Mutating a nanobody against a Gilvibacter winged helix-turn-helix protein

The target is a winged helix-turn-helix domain-containing protein from Gilvibacter, possibly just one domain of it.

Target sequence: MSLEIKSRIWIEKDGQTLLGHGRVQLLAAIEATGSLSAAAKSISLSYKKAWRLLDEMNTTAATPLVVTSVGGKDGGGAQLTEAGTQIVASFNHIRSECDKLLDQLSKQLPPA

Starting nanobody, numbered sequentially along the chain: EVQLVESGGGLVQAGGSLRLSCVASGIIDSDDVLAWYRQPPGNERDWVATIINDGTAYADSVKGRFTVSRDNAKNTLYLQMNSLEPEDTATYYCWDYFRRIWGQGTLVTVSS

The predicted pose of the binder on its target:
Amino acid sequence: MSLEIKSRIWIEKDGQTLLGHGRVQLLAAIEATGSLSAAAKSISLSYKKAWRLLDEMNTTAATPLVVTSVGGKDGGGAQLTEAGTQIVASFNHIRSECDKLLDQLSKQLPPA
Amino acid sequence: EVQLVESGGGLVQAGGSLRLSCVASGIIDSDDVLAWYRQPPGNERDWVATIINDGTAYADSVKGRFTVSRDNAKNTLYLQMNSLEPEDTATYYCWDYFRRIWGQGTLVTVSS
Repeated sequence: MSLEIKSRIWIEKDGQTLLGHGRVQLLAAIEATGSLSAAAKSISLSYKKAWRLLDEMNTTAATPLVVTSVGGKDGGGAQLTEAGTQIVASFNHIRSECDKLLDQLSKQLPPA
Repeated sequence: EVQLVESGGGLVQAGGSLRLSCVASGIIDSDDVLAWYRQPPGNERDWVATIINDGTAYADSVKGRFTVSRDNAKNTLYLQMNSLEPEDTATYYCWDYFRRIWGQGTLVTVSS
């Protein structure tokens, strides 16, 4: 039996949330599906909320993280930009390093 | 580094059942969002089912026939597939939304 330290991490720019667990999941869903509508459905998020999160990320970031296209045969498309791919990769790396540190620190907790 | 490995695919007659497994090589946080996708021969990868904590979501085409679940103690995601139809023939992949990693896939063939 062992105790585990848990954490939540997010990135802010100028006091505004840029990226966190939920927004990373949305970006990953866009990468997997190629569509904002399909992405939202796959993570139980309304289209309206998914659009709002995407808009907030793109407005907060120095350059857009996601580009969208008007609908066609398959509906509207969405994909990560190079900046979007890079920031998601950076977030994942940081989370992994934090998890490693927290695993080490968990071993220092007294028995409960 | 987490890796995802799917298993349990095979040949089954229409109306039959299969249970797919996706085993993670590392610890998966209970808050992670995991999903099953499938790629029919010659087609794009389609979303099947997602599990988030206590919730699940399903594509309309599989609702009522497929059940996604997980065993956190074994770092394993499952897909129980019942009442299989030839249209369910595909390579099935698991996807980790946070880490943005795919498994290698397991082939399911449903014969008429």

Every structure and binding outcome here is computed, and none is measured.

Variant 1. Q: What does D29S + Y97F do to the starting binder, our first template? In CDR1, D29 forms a salt bridge with target R95. In CDR3, Y97 lies against target Q25, A28, A29 and I43 and hydrogen-bonds to S42. A: The variant is predicted to bind more weakly. S29 finds no lasting partner, F97 touches target S42 without hydrogen bonding, and binder D31 loses its salt bridge to target R8. Either mutation could be responsible, since each removes polar contacts.

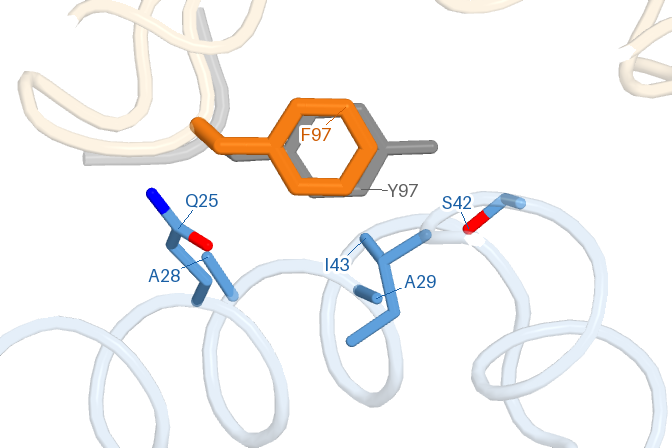
Y97F near target Q25, A28, A29, S42 and I43, with the old side chain gray, the new one orange and target residues blue. Only one of the repeated predictions is pictured each time, with dashes for its possible hydrogen bonds; the description keeps to bonds found in a majority of the models.

Variant 2. Q: How does V33R + Y97L + R99T fare? V33 in CDR1 rests against target Q25, Y97 bonds to target S42, and R99 in CDR3 only grazes target N92. A: Predicted affinity falls, and the model cannot place the binder reliably. Leucine lacks the ring and hydroxyl, and arginine may crowd position 33, but these effects cannot be separated.

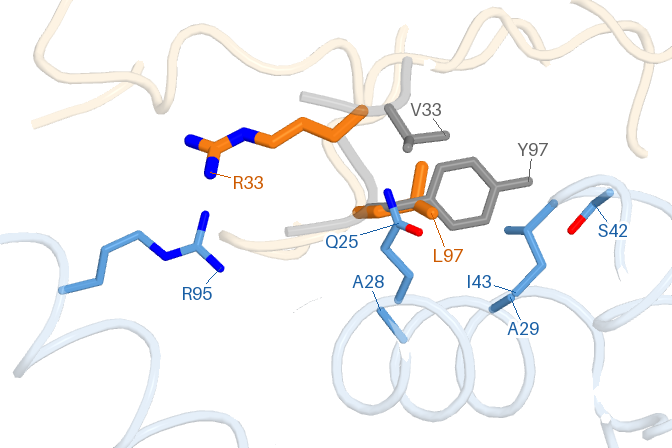
Y97L and V33R near target Q25, A28, A29, S42, I43 and R95.

Variant 3. Q: What follows from A57S + Y97W? A57 in CDR2 brushes target S44, while Y97 sits among helical target residues, including A28, A29 and I43. A: By the model, this variant is much less likely to bind. No dependable pose emerges. Tryptophan may be too bulky for the tyrosine's site, though A57S could contribute.

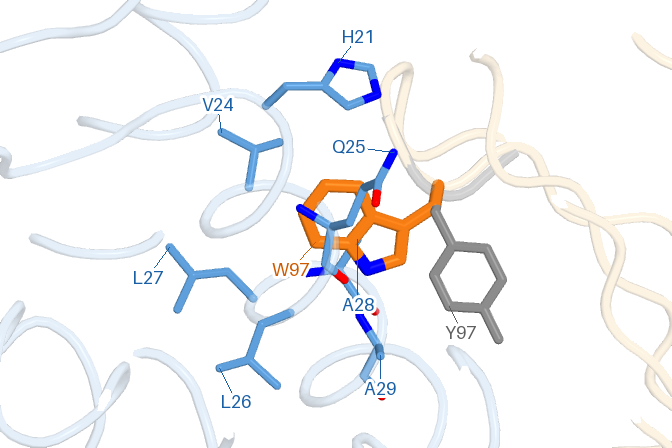
Y97W, overlaid on the template's pose, near target H21, V24, Q25, A28 and A29.

Variant 4. Q: What happens with I52M alone? I52 in CDR2 leans on target I43. A: The variant is predicted to bind more tightly and becomes the template. M52 keeps target I43 and also reaches the loop residue S44, although binder Y97 loses touch with target Q25. The longer, flexible methionine probably follows this surface better than a branched isoleucine.

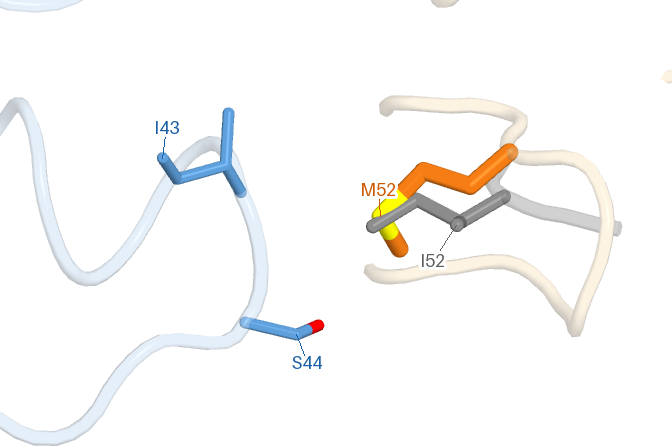
I52M beside target I43 and S44.

Variant 5. Q: How does W95L + R99M compare? W95 in CDR3 covers target A28 and A32, and R99 has only a glancing contact with target N92. A: Predicted affinity falls. L95 hardly reaches target A32, and M99 remains marginal at N92. Alanines leave a shallow nonpolar surface on a helix, which a broad ring probably covers better than leucine does, though R99M may share the cost.

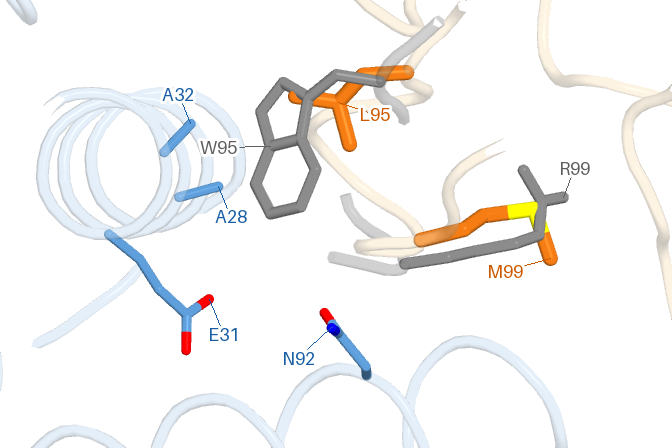
W95L and R99M near target A28, E31, A32 and N92.

Variant 6. Q: What is the effect of R100V alone? R100 in CDR3 forms a salt bridge with target E31 and lies against V88. A: The binder is predicted to bind far more weakly, and its placement is uncertain. Valine cannot pair with glutamate, so this particular template may depend on the salt bridge.

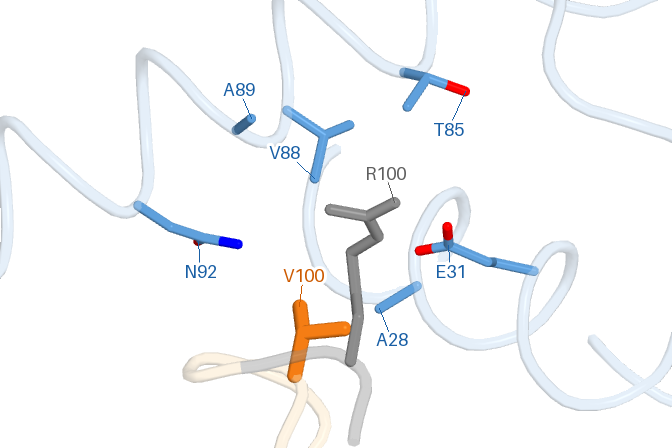
R100V near target A28, E31, V88 and N92.

Variant 7. Q: What comes of D31Y + Y97T + F98Y? D31 in CDR1 makes a backbone hydrogen bond with target H21, and Y97 bonds to target S42. F98 in CDR3 nestles against target V24, F91 and R95, with a backbone bond to N92. A: Predicted affinity falls sharply. There is no trustworthy pose to explain why, though threonine is probably too short to span the surface that Y97 covers.

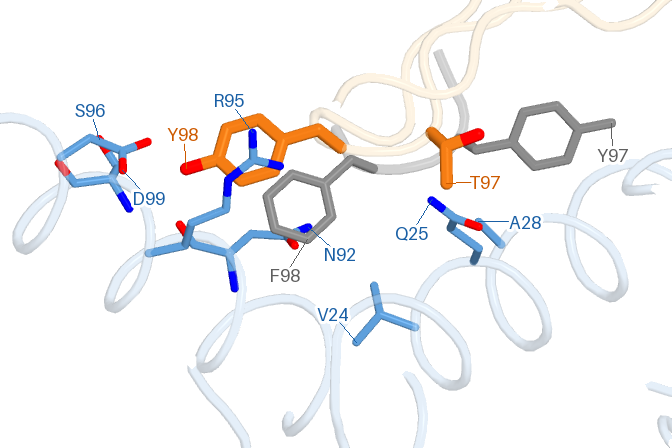
F98Y and Y97T, overlaid on the template's pose, near target V24, Q25, A28, N92 and R95.

Variant 8. Q: What does F98Q + R100V do? The F98 ring contacts target V24, F91 and R95, while R100 pairs with target E31 and touches V88. A: Predicted affinity rises, and both mutations enter the template. Q98 hydrogen-bonds to target H21 and Q25 and keeps the backbone bond to N92. V100 rests on target A28 and V88, and binder Y97 regains target Q25. R100V alone hurt this same template, so F98Q makes the difference, plausibly because its amide engages polar groups that a phenyl ring cannot bond to. F98Q alone remains untested.

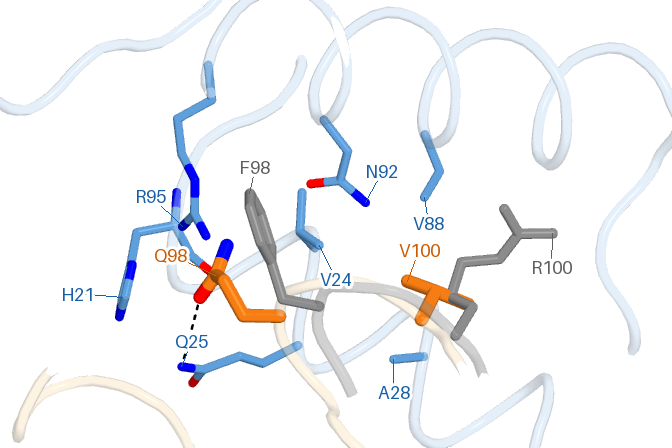
F98Q and R100V near target H21, Q25, A28, V88, N92 and R95.

Variant 9. Q: How does D31S + V33A + W95F perform? D31 pairs with target R8 and bonds through the backbone to H21, V33 touches target Q25, and W95 spans target A28, E31 and A32. A: The model rates it more likely to bind, so all three mutations carry forward. S31 makes only faint contact, A33 forms a backbone hydrogen bond with target Q25, and F95 still covers target A28 and A32. Binder D32 gains a hydrogen bond to target H21, while binder Q98 trades its bond to target Q25 for bonds to R95 and the H21 backbone. Smaller side chains may let the loops settle closer, but no single mutation can be credited.

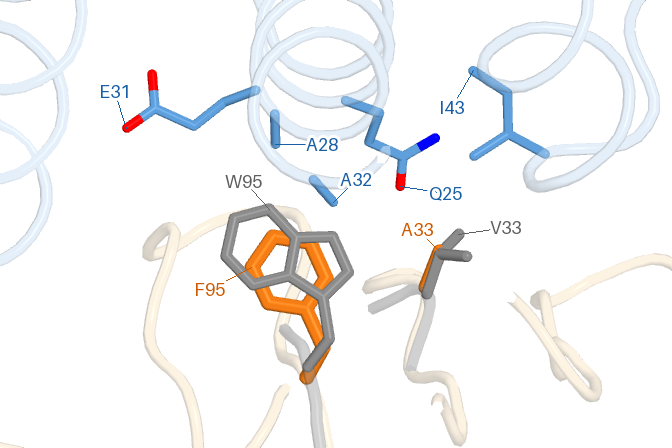
W95F and V33A near target Q25, A28, E31, A32 and I43.

Variant 10. Q: What results from M52I + F95W + Q98F, which restores starting residues? M52 touches target I43 and S44, F95 covers target A28 and A32, and Q98 bonds to target H21, R95 and N92. A: The variant is predicted to bind much more weakly. I52 merely skims target Q25, W95 covers the same alanines, and F98 lies against target H21, V24, F91 and R95 without hydrogen bonds. The losses at binder positions 52 and 98 are the likeliest causes.

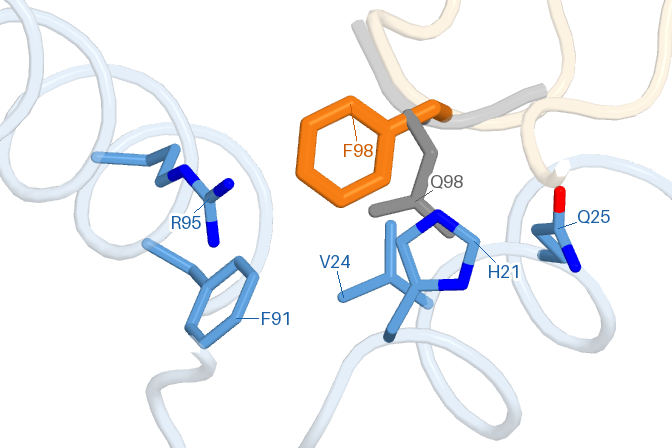
Q98F near target H21, V24, Q25, F91 and R95.

Variant 11. Q: What about D29L + T50F? D29 now forms a salt bridge with target K6, and T50 in CDR2 hydrogen-bonds to the backbone of target S42. A: Predicted affinity drops steeply, and the model settles on no reliable arrangement. Neither new side chain can make those polar interactions, and phenylalanine may also crowd target S42.

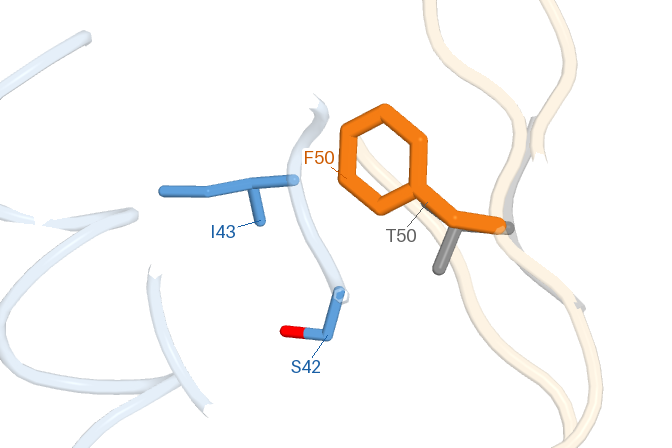
T50F, overlaid on the template's pose, beside target S42 and I43.

Variant 12. Q: Where does D54K + Y97F lead? D54 in CDR2 has no stable target partner, while Y97 bonds to target S42. A: By the model, binding becomes far less likely. K54 only brushes target I43 and S44, and F97 keeps the ring contacts but loses the hydrogen bond. Binder D32, A33 and M52 also let go of target H21, Q25 and S44, respectively. The hydroxyl may help position the whole binder, although the charge reversal could matter too.

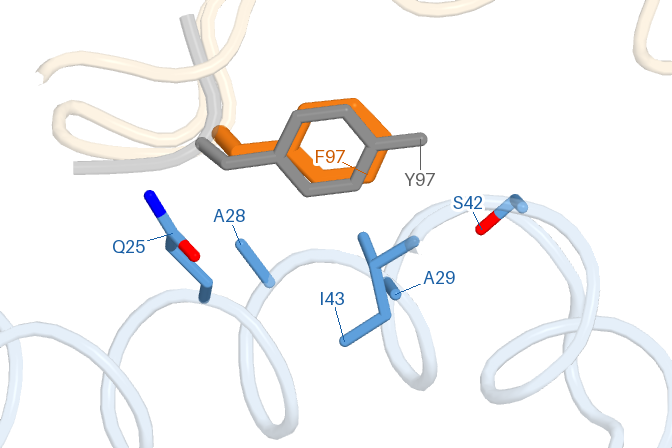
Y97F near target Q25, A28, A29, S42 and I43.

Variant 13. Q: What does S31D + A33V + Q98F change? S31 sits at the fringe of target H21 and Q25, A33 bonds through the backbone to target Q25, and Q98 bonds to target H21, R95 and N92. A: The variant is predicted to bind more weakly. D31 recovers the salt bridge to target R8, but V33 and F98 make contact without hydrogen bonding. Binder D32 and R99 lose their bonds to target H21 and N92. The salt bridge seemingly cannot replace that network.

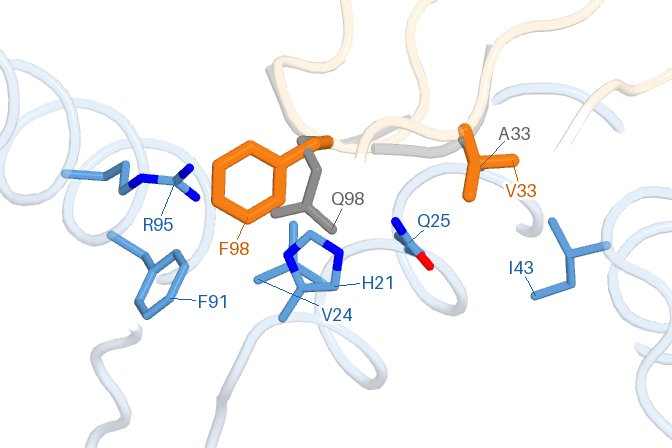
Q98F and A33V near target H21, Q25, I43, F91 and R95.

Variant 14. Q: How does S31R + Y97K turn out? S31 makes little contact, while Y97 lies across target Q25, A28, A29 and I43 and bonds to S42. A: Predicted affinity falls by a wide margin, with no credible pose. A charged lysine probably suits this largely nonpolar site poorly, and R31 might be repelled by target R8.

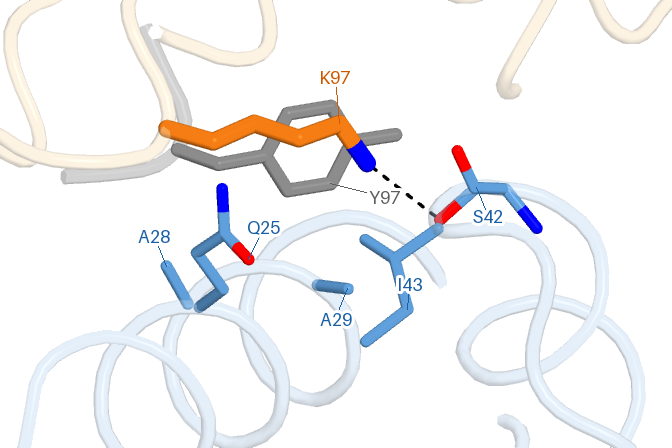
Y97K near target Q25, A28, A29, S42 and I43.

Variant 15. Q: What does R99Y do by itself? R99 makes a backbone hydrogen bond with target N92 and sits near the like charge of target R95. A: The model makes this variant less likely to bind. Y99 keeps the backbone bond and adds a hydrogen bond to target D99, but binder D32 and A33 lose their bonds to target H21 and Q25. A local gain may therefore come at the price of shifting CDR1.

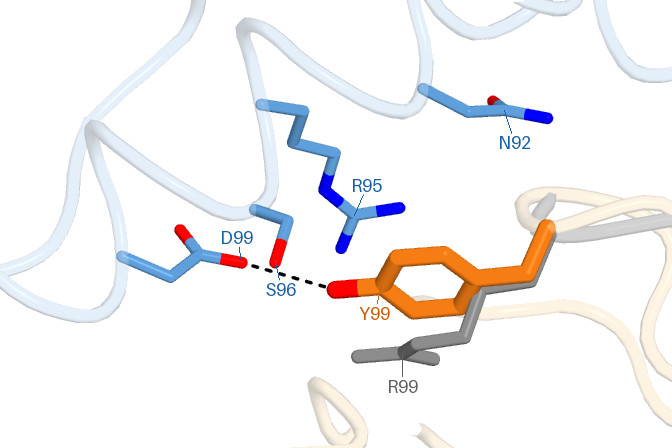
R99Y near target N92, R95, S96 and D99.

Variant 16. Q: What is the result of Y97F + R99N? Y97 bonds to target S42, and R99 bonds through the backbone to target N92. A: The variant is predicted to bind far more weakly. F97 keeps the ring contacts without the S42 bond, N99 scarcely meets target N92 and R95, and the same CDR1 bonds disappear. Both mutations may loosen the fit.

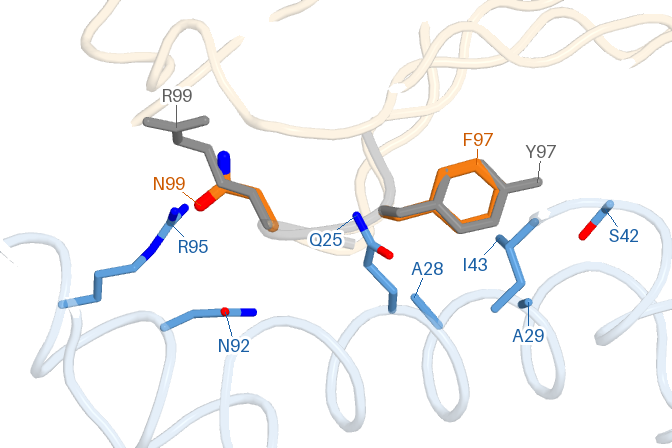
Y97F and R99N near target Q25, A29, S42, I43, N92 and R95.

The best design overall is variant 9, which carries D31S + V33A + I52M + W95F + F98Q + R100V. It has a confidently modelled interface and is predicted to bind far more tightly than the start.

Final sequence: EVQLVESGGGLVQAGGSLRLSCVASGIIDSSDALAWYRQPPGNERDWVATIMNDGTAYADSVKGRFTVSRDNAKNTLYLQMNSLEPEDTATYYCFDYQRVIWGQGTLVTVSS

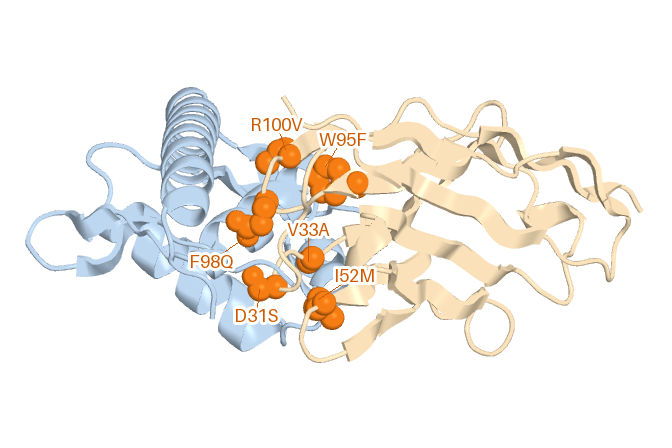
The final complex, with the target pale blue, the binder pale orange and side chains that differ from the start as orange spheres.

What does this target want? The predictions favor nonpolar cover for its helical alanines and I43, bordered by hydrogen bonds. In the binder's CDR3, that means tyrosine at 97, whose hydroxyl reaches target S42, and an aromatic ring at 95 over target A28 and A32. Glutamine at 98 engages target H21 and R95, while arginine at 99 is preferred to the alternatives tried despite the nearby positive charge.

In CDR2, the model favors methionine at 52 against target I43 and S44, with the small, polar T50 bonding to target S42. In CDR1, small residues at 31 and 33 accompany bonds to target H21 and Q25, while binder D29 and D32 pair with target K6 and R95. Framework residues Y37, W47 and W102, never mutated, add cover around target A32, T33, K41 and S42.

The predictions discourage replacing binder Y97, although it was never changed alone, and placing bulky residues at 31, 33 or 50, likewise tried only in combinations. They also warn against treating positions as independent: valine at 100 is unfavorable on its own, yet belongs to the best design alongside Q98.